# A nanobody at the phenylalanine face of a cupin

A phenylalanine on a β-strand sat at the heart of this site, flanked by acidic loops and a charged helix. The target was a cupin from Halieaceae, possibly one domain of a larger protein, and the binder was a nanobody.

Target sequence: MRAFASSFDTNDIEWHHIKGEPGDAYNLDYEYSLLGYDLGAGKLDMMMRFRPGGGYCEPHSHIAATSIMILQGEQHLEEQLPDGGVKKIVRKAGEYALTGRDALPHLETGGPDGAVILLSLQTDTGILFEAFDPTFNKLFDFSIEDMVERWEGR

Starting nanobody: QVQLVESGGGSVQAGGSLRLSCVASGDTSRTKIYGWFRQAPGKEREGVAALFSETGIAYYADSVKGRFTVSLDNAKNTVYLQMNSLKPEDTALYYCAAESLSGNGYLKASKYAYWGQGTQVTVSA

The predicted pose of the binder on its target:
Amino acid sequence: MRAFASSFDTNDIEWHHIKGEPGDAYNLDYEYSLLGYDLGAGKLDMMMRFRPGGGYCEPHSHIAATSIMILQGEQHLEEQLPDGGVKKIVRKAGEYALTGRDALPHLETGGPDGAVILLSLQTDTGILFEAFDPTFNKLFDFSIEDMVERWEGR
Amino acid sequence: QVQLVESGGGSVQAGGSLRLSCVASGDTSRTKIYGWFRQAPGKEREGVAALFSETGIAYYADSVKGRFTVSLDNAKNTVYLQMNSLKPEDTALYYCAAESLSGNGYLKASKYAYWGQGTQVTVSA
């Protein structure tokens, strides 16, 4: 078990900025903070932040059981429907969702004022997310150990 | 940590074929993507091909699409670059690269943490 934060105050925690480059296939631009984890329990808590006028996180779907709490701003999702259509979802500050392996792949960004989102993840397989390219071909599984390594190598 | 050793370079006439190999060793269990890059004298290093290790999905630079094929033999931890219909413009030092973190920009050298020392390919007119 390891904890890196004792607060949800965005000025009191460390952020890792994930940003793409000009000419990339999509505007990768978000921040995350690993709050804590327990590998033996399959538990990981993190925050995500999208700045106003910012970009997207990597196209993904959830595998771990994930509690989502919108702390500030709005979470904007574009879910990929099996028939090829897109479902737009907006979650506002104060809203909660529970998602997991039956969730659809999606694009994710913040609203006009950005977003701050708390994610509490529980995995029974070690897998947190499936990662996709911008046309929604699956690339790989993203594990709890992958997230910890990404954070520790920041 | 991952170590990468390329081989299979050499000299060939235009229109010929070569197959490069890149043996990966060390802790490869978290490698998500392998890339092939090349650098000609006086030019910047450019991405040639990329392969996602878990799914086998591949991406190619426009200049090589349809002529080059990247593949992975998981049993041997070896990444291949099959180069067909070679042109003098393909002459370069070819590098294998690996990355454990995902992102966009699969053909950008700045996205890769681990690099081989390169193997020379020379294509005569």
């Amino acid at each position: 078990m390891r904890a890196f934060a004792s607060s949800f105050d965005t000025n009191d925690i460390e952020w890792h900025h994930i940003k793409g480059e000009p000419g990339d296939a999509y505007n990768l631009d978000y921040e995350y903070s690993l709050l804590g984890y327990d590998l033996g329990a399959g538990k990981l808590d993190m925050m995500m932040r999208f700045r106003p006028g910012g970009g997207y996180c990597e196209p993904h779907s959830h595998i771990a059981a994930t509690s989502i709490m919108i702390l500030q701003g709005e979470q904007h999702l574009e879910e990929q429907l099996p028939d090829g259509g897109v479902k737009k979802i907006v979650r506002k500050a104060g809203e909660y969702a529970l998602t997991g392996r039956d969730a659809l792949p999606h694009l994710e960004t913040g609203g006009p004022d950005g977003a701050v989102i708390l994610l509490s993840l529980q995995t029974d397989t070690g897998i947190l997310f499936e990662a996709f390219d911008p046309t929604f071909n699956k690339l790989f599984d993203f594990s709890i150990e992958d997230m910890v390594e990404r954070w520790e190598g920041r | 940590q991952v170590q990468l050793v390329e081989s299979g370079g050499g000299s060939v006439q235009a229109g010929g074929s070569l197959r490069l190999s890149c043996v990966a060793s060390g802790d490869t269990s978290r490698t998500k993507i392998y890339g092939w890059f090349r650098q000609a004298p006086g030019k910047e290093r450019e991405g040639v091909a990329a392969l996602f290790s878990e799914t086998g999905i591949a991406y190619y630079a426009d200049s090589v699409k349809g002529r080059f094929t990247v593949s992975l033999d998981n049993a041997k931890n070896t990444v291949y670059l099959q180069m067909n219909s070679l042109k003098p413009e393909d002459t370069a030092l070819y590098y294998c690269a690996a990355e454990s973190l995902s992102g966009n920009g699969y053909l950008k050298a700045s996205k890769y943490a681990y690099w081989g020392q390169g193997t020379q390919v020379t294509v005569s007119a």

That phenylalanine was the target's F140, and all three of the nanobody's CDRs touched it. Numbering is sequential along each chain, with no antibody scheme applied. Every structure and binding outcome here was predicted by computer, and none was measured. Mutations were always in the binder, and each variant was compared with the baseline, the best design up to that point.

## The acidic loop and the strand edge

N104D/Y106I changed two CDR3 residues. N104 had lain against the target's D24, Y26 and L28, hydrogen bonding to the Y26 backbone, while Y106 grazed D133, P134 and L139. The predicted effect was much weaker binding. D104 lost the hydrogen bond and brought its negative charge close to D24, a plausible penalty, though I106 also lost touch with the target.

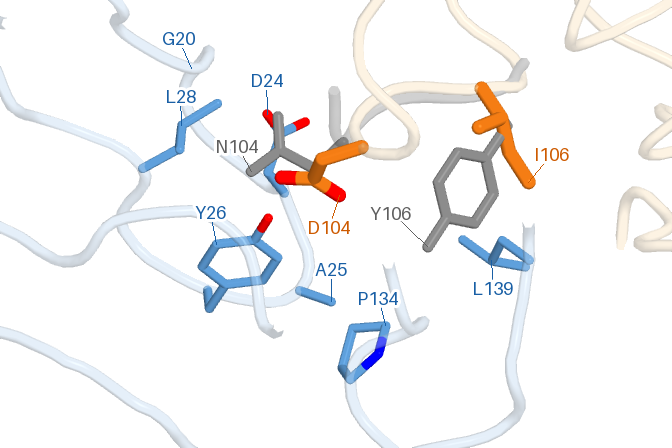
N104D/Y106I near the target's D24, Y26 and L139, with old side chains gray, new ones orange and target residues blue. Here and below, any dashes link polar atoms that lie close in one sampled model; a bond that most other predictions lack is treated as absent in the text.

K32M/N104A paired that asparagine with a CDR1 lysine, which rested on the target's F140, bonded to the D141 backbone and formed a salt bridge with D146. The computed binding outlook was strongly negative. M32 touched F140, F142 and D146, and A104 still reached D24 and Y26, but both had shed their polar bonds, which probably mattered.

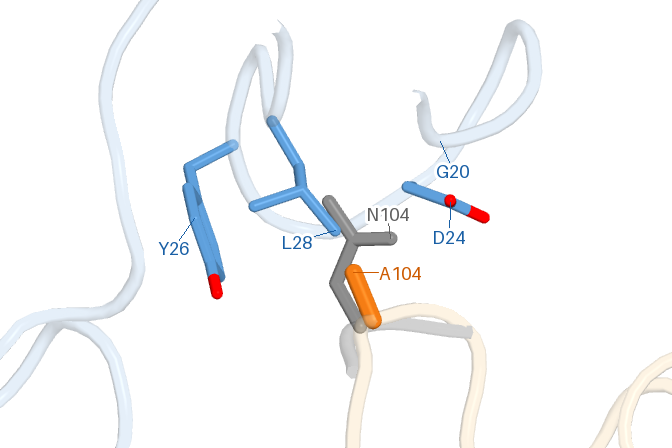
N104A beside the target's D24, Y26 and L28.

E54M/Y106L replaced the lightly engaged Y106 and a CDR2 glutamate that lay against the target's F140, bonding to the D141 backbone despite their like charges. We expected binding far weaker than the baseline's. The complex could not be modelled reliably, so contacts offered no explanation.

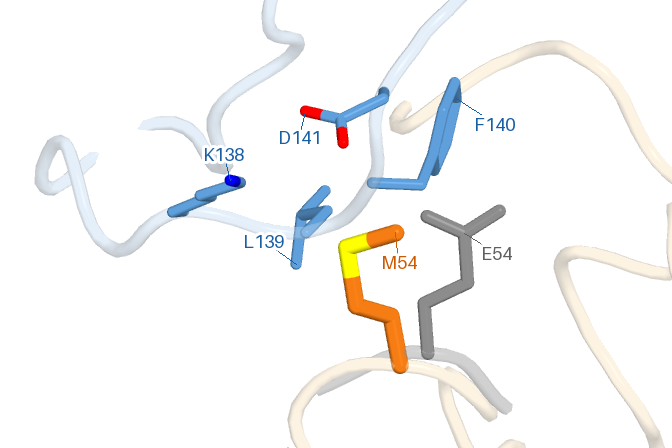
E54M with the target's L139, F140 and D141.

K32R/Y106F made conservative swaps at the salt-bridging lysine and the same tyrosine. The predicted effect was weaker binding. R32 kept F140 and the bridge to D146 but lost the D141 backbone bond, while F106 only brushed L139. Positive charge alone may not have been enough at position 32.

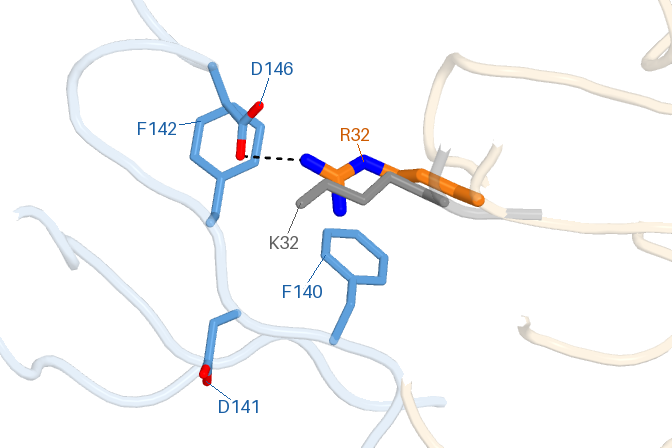
K32R among the target's F140, D141 and D146.

K32M/N104Y again replaced the residues bonded to the target's D141 and Y26 backbones. The modelled outlook for binding was much poorer. Y104 found new partners in E58, P59, F132 and L139, including a backbone bond to F132, but left D24 and Y26. M32 kept only F140, and the new contacts apparently could not cover these losses.

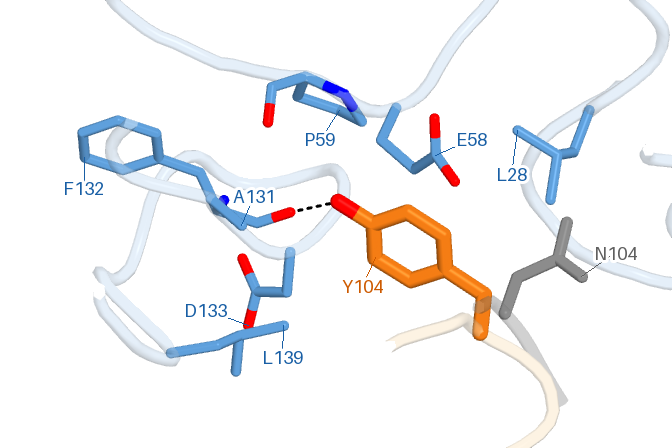
N104Y near the target's L28, E58, P59 and F132.

## The helix and the neighboring aromatic patch

R30Q/L101A altered the residues facing the target's helix: R30 touched E145 and formed a salt bridge with E149, and L101 leaned on R150. We expected weaker binding than the baseline's. Q30 touched E149 without the charge pairing, and A101 made no lasting contact. Removing a cation from so acidic a surface was a plausible cost.

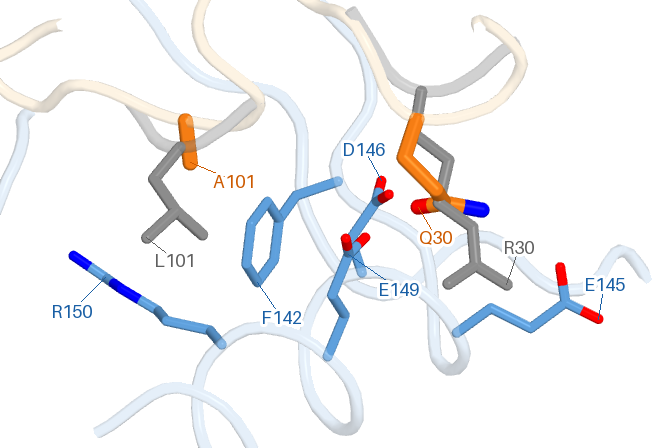
R30Q/L101A facing the target's E145, E149 and R150.

S102W/K108R changed a serine that touched only the target's F140 and a lysine that paired with E21 and D24 and bonded to the P22 backbone. The predicted effect was stronger binding, and this became the baseline. W102 spread across E58, H60, F129, A131, F140 and F142, its backbone bonding to R150. R108 touched E21 but kept a salt bridge only with D24. Covering a largely aromatic patch seemed the likelier source of the gain, though neither mutation was tested alone.

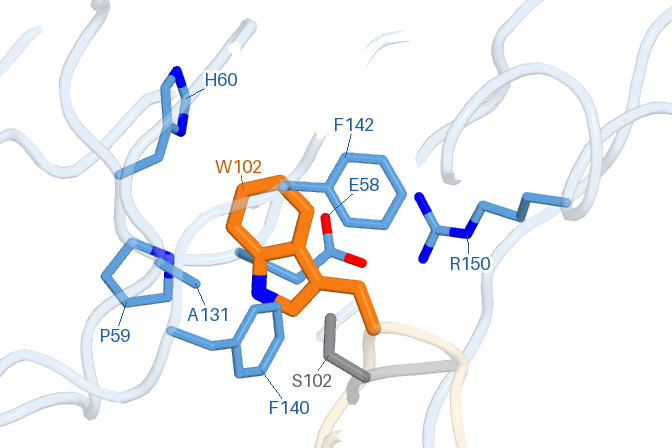
S102W among the target's E58, H60, A131, F140 and F142.

## CDR2 along the strand, CDR3 beside the loop

I57V/G105R trimmed an isoleucine resting on the target's L139 and replaced a glycine that skimmed D24. The computed binding outlook was negative. V57 kept L139, R105 formed a salt bridge with D24, and N104 gained a bond to D24, so the contacts did not explain the decline.

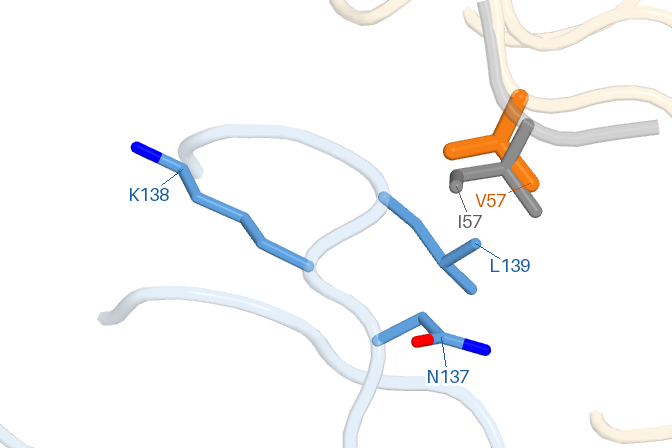
I57V beside the target's N137, K138 and L139.

E54Q/I57V combined the same trim with neutralizing the glutamate beside the target's F140 and D141. We expected binding on par with the baseline's, and the baseline was retained. Q54 preserved the backbone bond and V57 still met L139, although the binder's Y59 slipped off that leucine. Both mutations seemed tolerable, unless their effects cancelled.

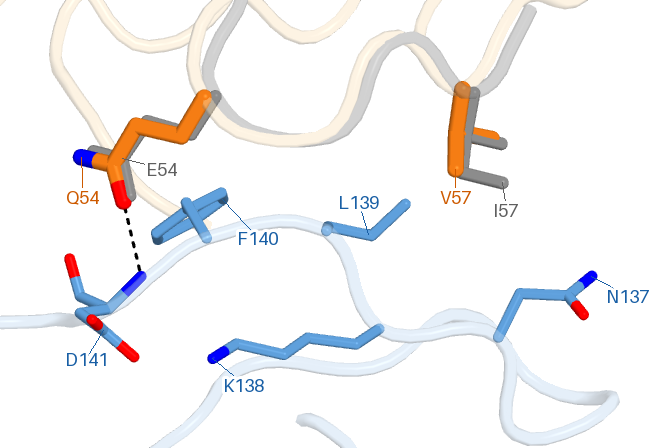
E54Q/I57V along the target's L139, F140 and D141.

E54Q/G105R changed that glutamate together with the glycine near the target's D24. The predicted effect was far weaker binding. Q54 held its contacts, and R105 engaged D24 and the G23 backbone, but the binder's T55 and W102 lost bonds to K138 and R150, respectively. Suspicion fell on G105R, since CDR3 may have needed glycine's backbone freedom.

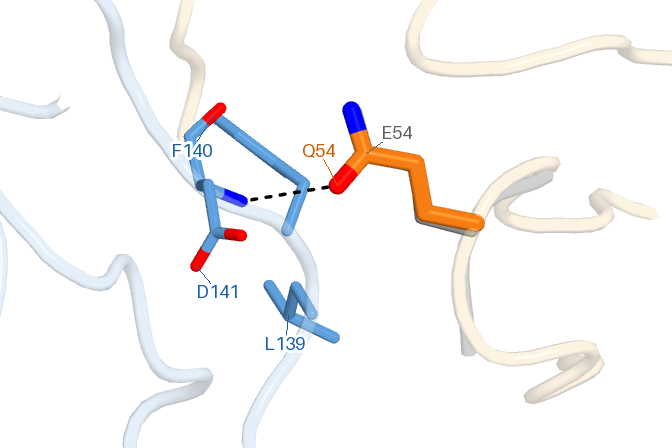
E54Q next to the target's L139, F140 and D141.

G105R/Y106F replaced the glycine and its neighbor, which now rested on the target's L139. The modelled outlook for binding was strongly unfavorable. R105 reached G23 and D24 without a salt bridge, F106 touched D133 and L139, and T55 again lost its K138 bond. A subtly displaced binder might have accounted for this.

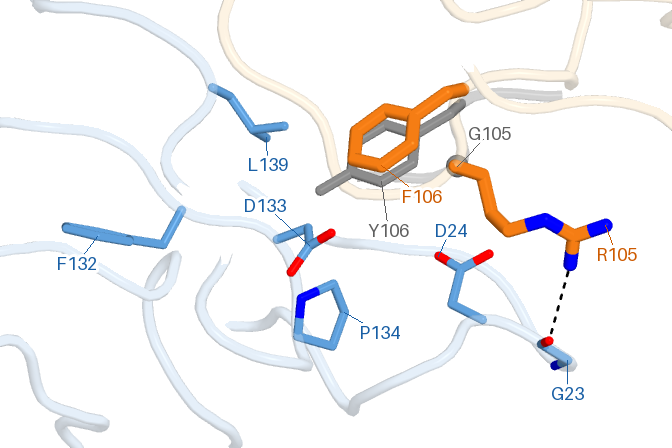
G105R/Y106F near the target's G23, D24, D133 and L139.

Y59H/G105N changed the glycine along with a CDR2 tyrosine that bonded to the target's D133 and covered L139. We expected binding to fall below the baseline's. The shorter H59 hardly reached D133. N105 bonded to D24, but N104 lost its Y26 backbone bond, so either mutation could have been responsible.

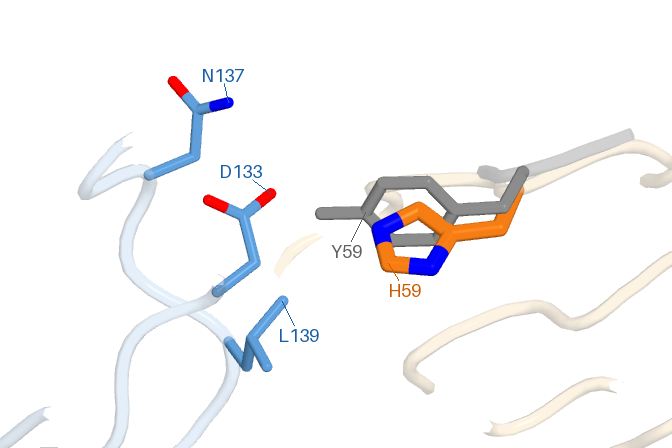
Y59H by the target's D133, N137 and L139.

## The central face and its flanks

K32Y/G105N replaced the lysine linking the target's F140, D141 and D146, plus the glycine by D24. The predicted effect was much weaker binding. Y32 kept F140 and hydrogen bonded to D146, and N105 bonded to D24. The salt bridge and D141 bond were gone, probably compounding any cost of losing glycine.

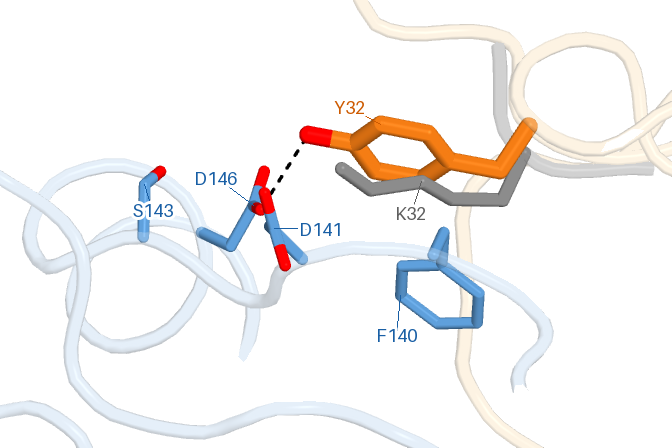
K32Y among the target's F140, D141 and D146.

W102Y/N104F swapped the tryptophan on the aromatic patch and the asparagine bonded to the target's Y26. The computed binding outlook was unfavorable. Y102 bonded to the P59 backbone but gave up H60, F129 and F142, while F104 added P59 and P134 and lost the Y26 bond. The smaller ring at 102 likely covered the patch less well.

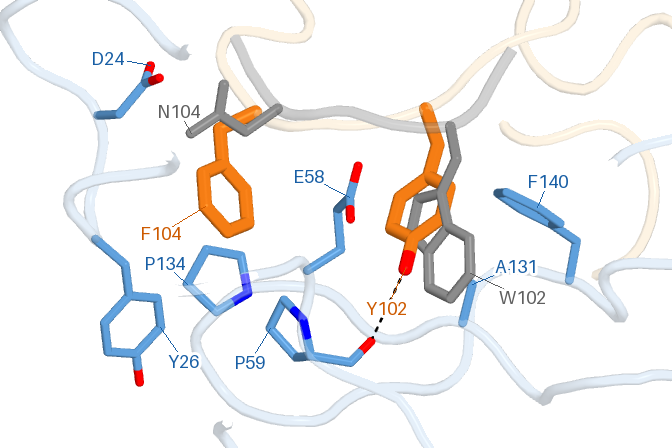
W102Y/N104F near the target's Y26, E58, P59 and F140.

Y59N/R108H shortened the tyrosine on the target's D133 and L139 and the arginine on E21 and D24. We expected weaker binding than the baseline's. N59 fell out of contact, H108 offered D24 a hydrogen bond in place of a salt bridge, and T55 let go of K138. Both flanks appeared to have loosened.

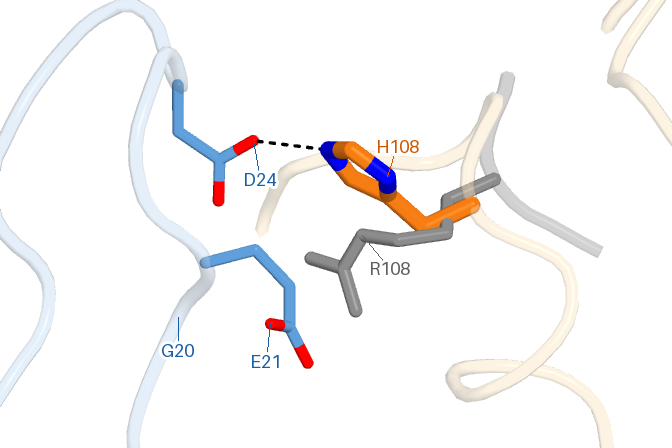
R108H beside the target's G20, E21 and D24.

E54Q/L101G neutralized the glutamate near the target's D141 and removed the side chain leaning on R150. The predicted effect was stronger binding, and both mutations joined the baseline. Q54 kept F140 and the D141 bond without the charge clash. G101 made no steady contact and W102 lost its R150 bond, but the binder's G103 backbone gained one to E58. Less repulsion, a resettled CDR3 or both may have helped.

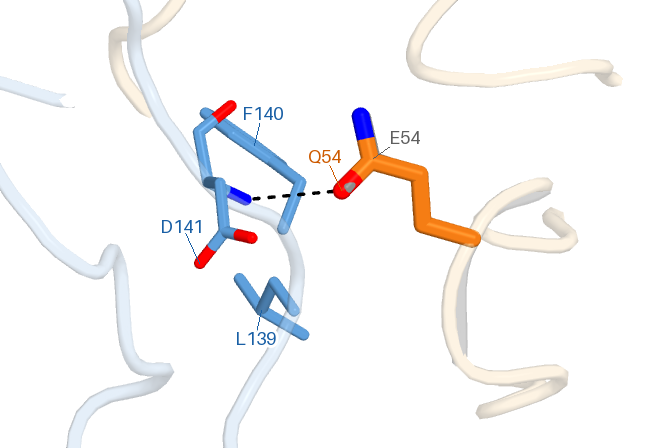
E54Q against the target's L139, F140 and D141.

F52T/G105D replaced a CDR2 ring spanning the target's L139 and F140, and the glycine near D24. The modelled outlook for binding was sharply negative. T52 lost F140, D105 put like charge beside D24, and the bonds from G103 to E58 and N104 to Y26 disappeared. Lost packing and repulsion probably both contributed.

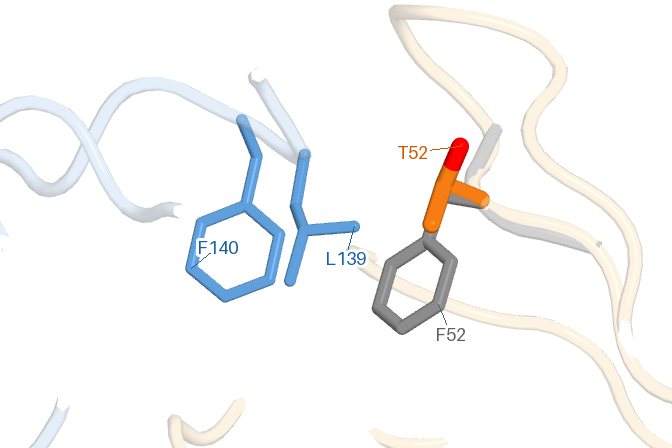
F52T beside the target's L139 and F140.

## What the site wanted

The best design carried E54Q/L101G/S102W/K108R. It had a confidently modelled interface and was predicted to bind far better than the starting nanobody.

Final nanobody: QVQLVESGGGSVQAGGSLRLSCVASGDTSRTKIYGWFRQAPGKEREGVAALFSQTGIAYYADSVKGRFTVSLDNAKNTVYLQMNSLKPEDTALYYCAAESGWGNGYLRASKYAYWGQGTQVTVSA

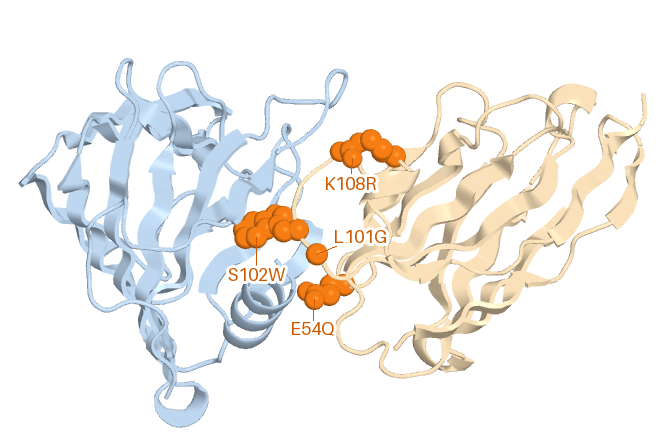
The final complex, with the target pale blue, the binder pale orange and side chains changed from the start as orange spheres.

Because mutations came in pairs, the preferences at single positions remained inferences. The predictions favored aromatic cover around the target's F140, supplied by the binder's F52 and W102. They favored polar groups reaching the target's backbone: K32 and Q54 to D141, T55 to K138 and L139, and N104 to Y26. Around the acidic rim they favored cations at binder positions 30, 32 and 108, specifically lysine at 32, with Y59 reaching D133 and Y106 beside L139. Position 57 seemed to accept either isoleucine or valine, and glycine at 101 worked alongside Q54.

The predictions argued against acidic residues near the target's D24, smaller side chains at binder positions 52, 59 and 102, and trading backbone hydrogen bonds for bulk. Every variant that replaced the binder's G105 was also predicted to bind less well, even when it added attractive contacts.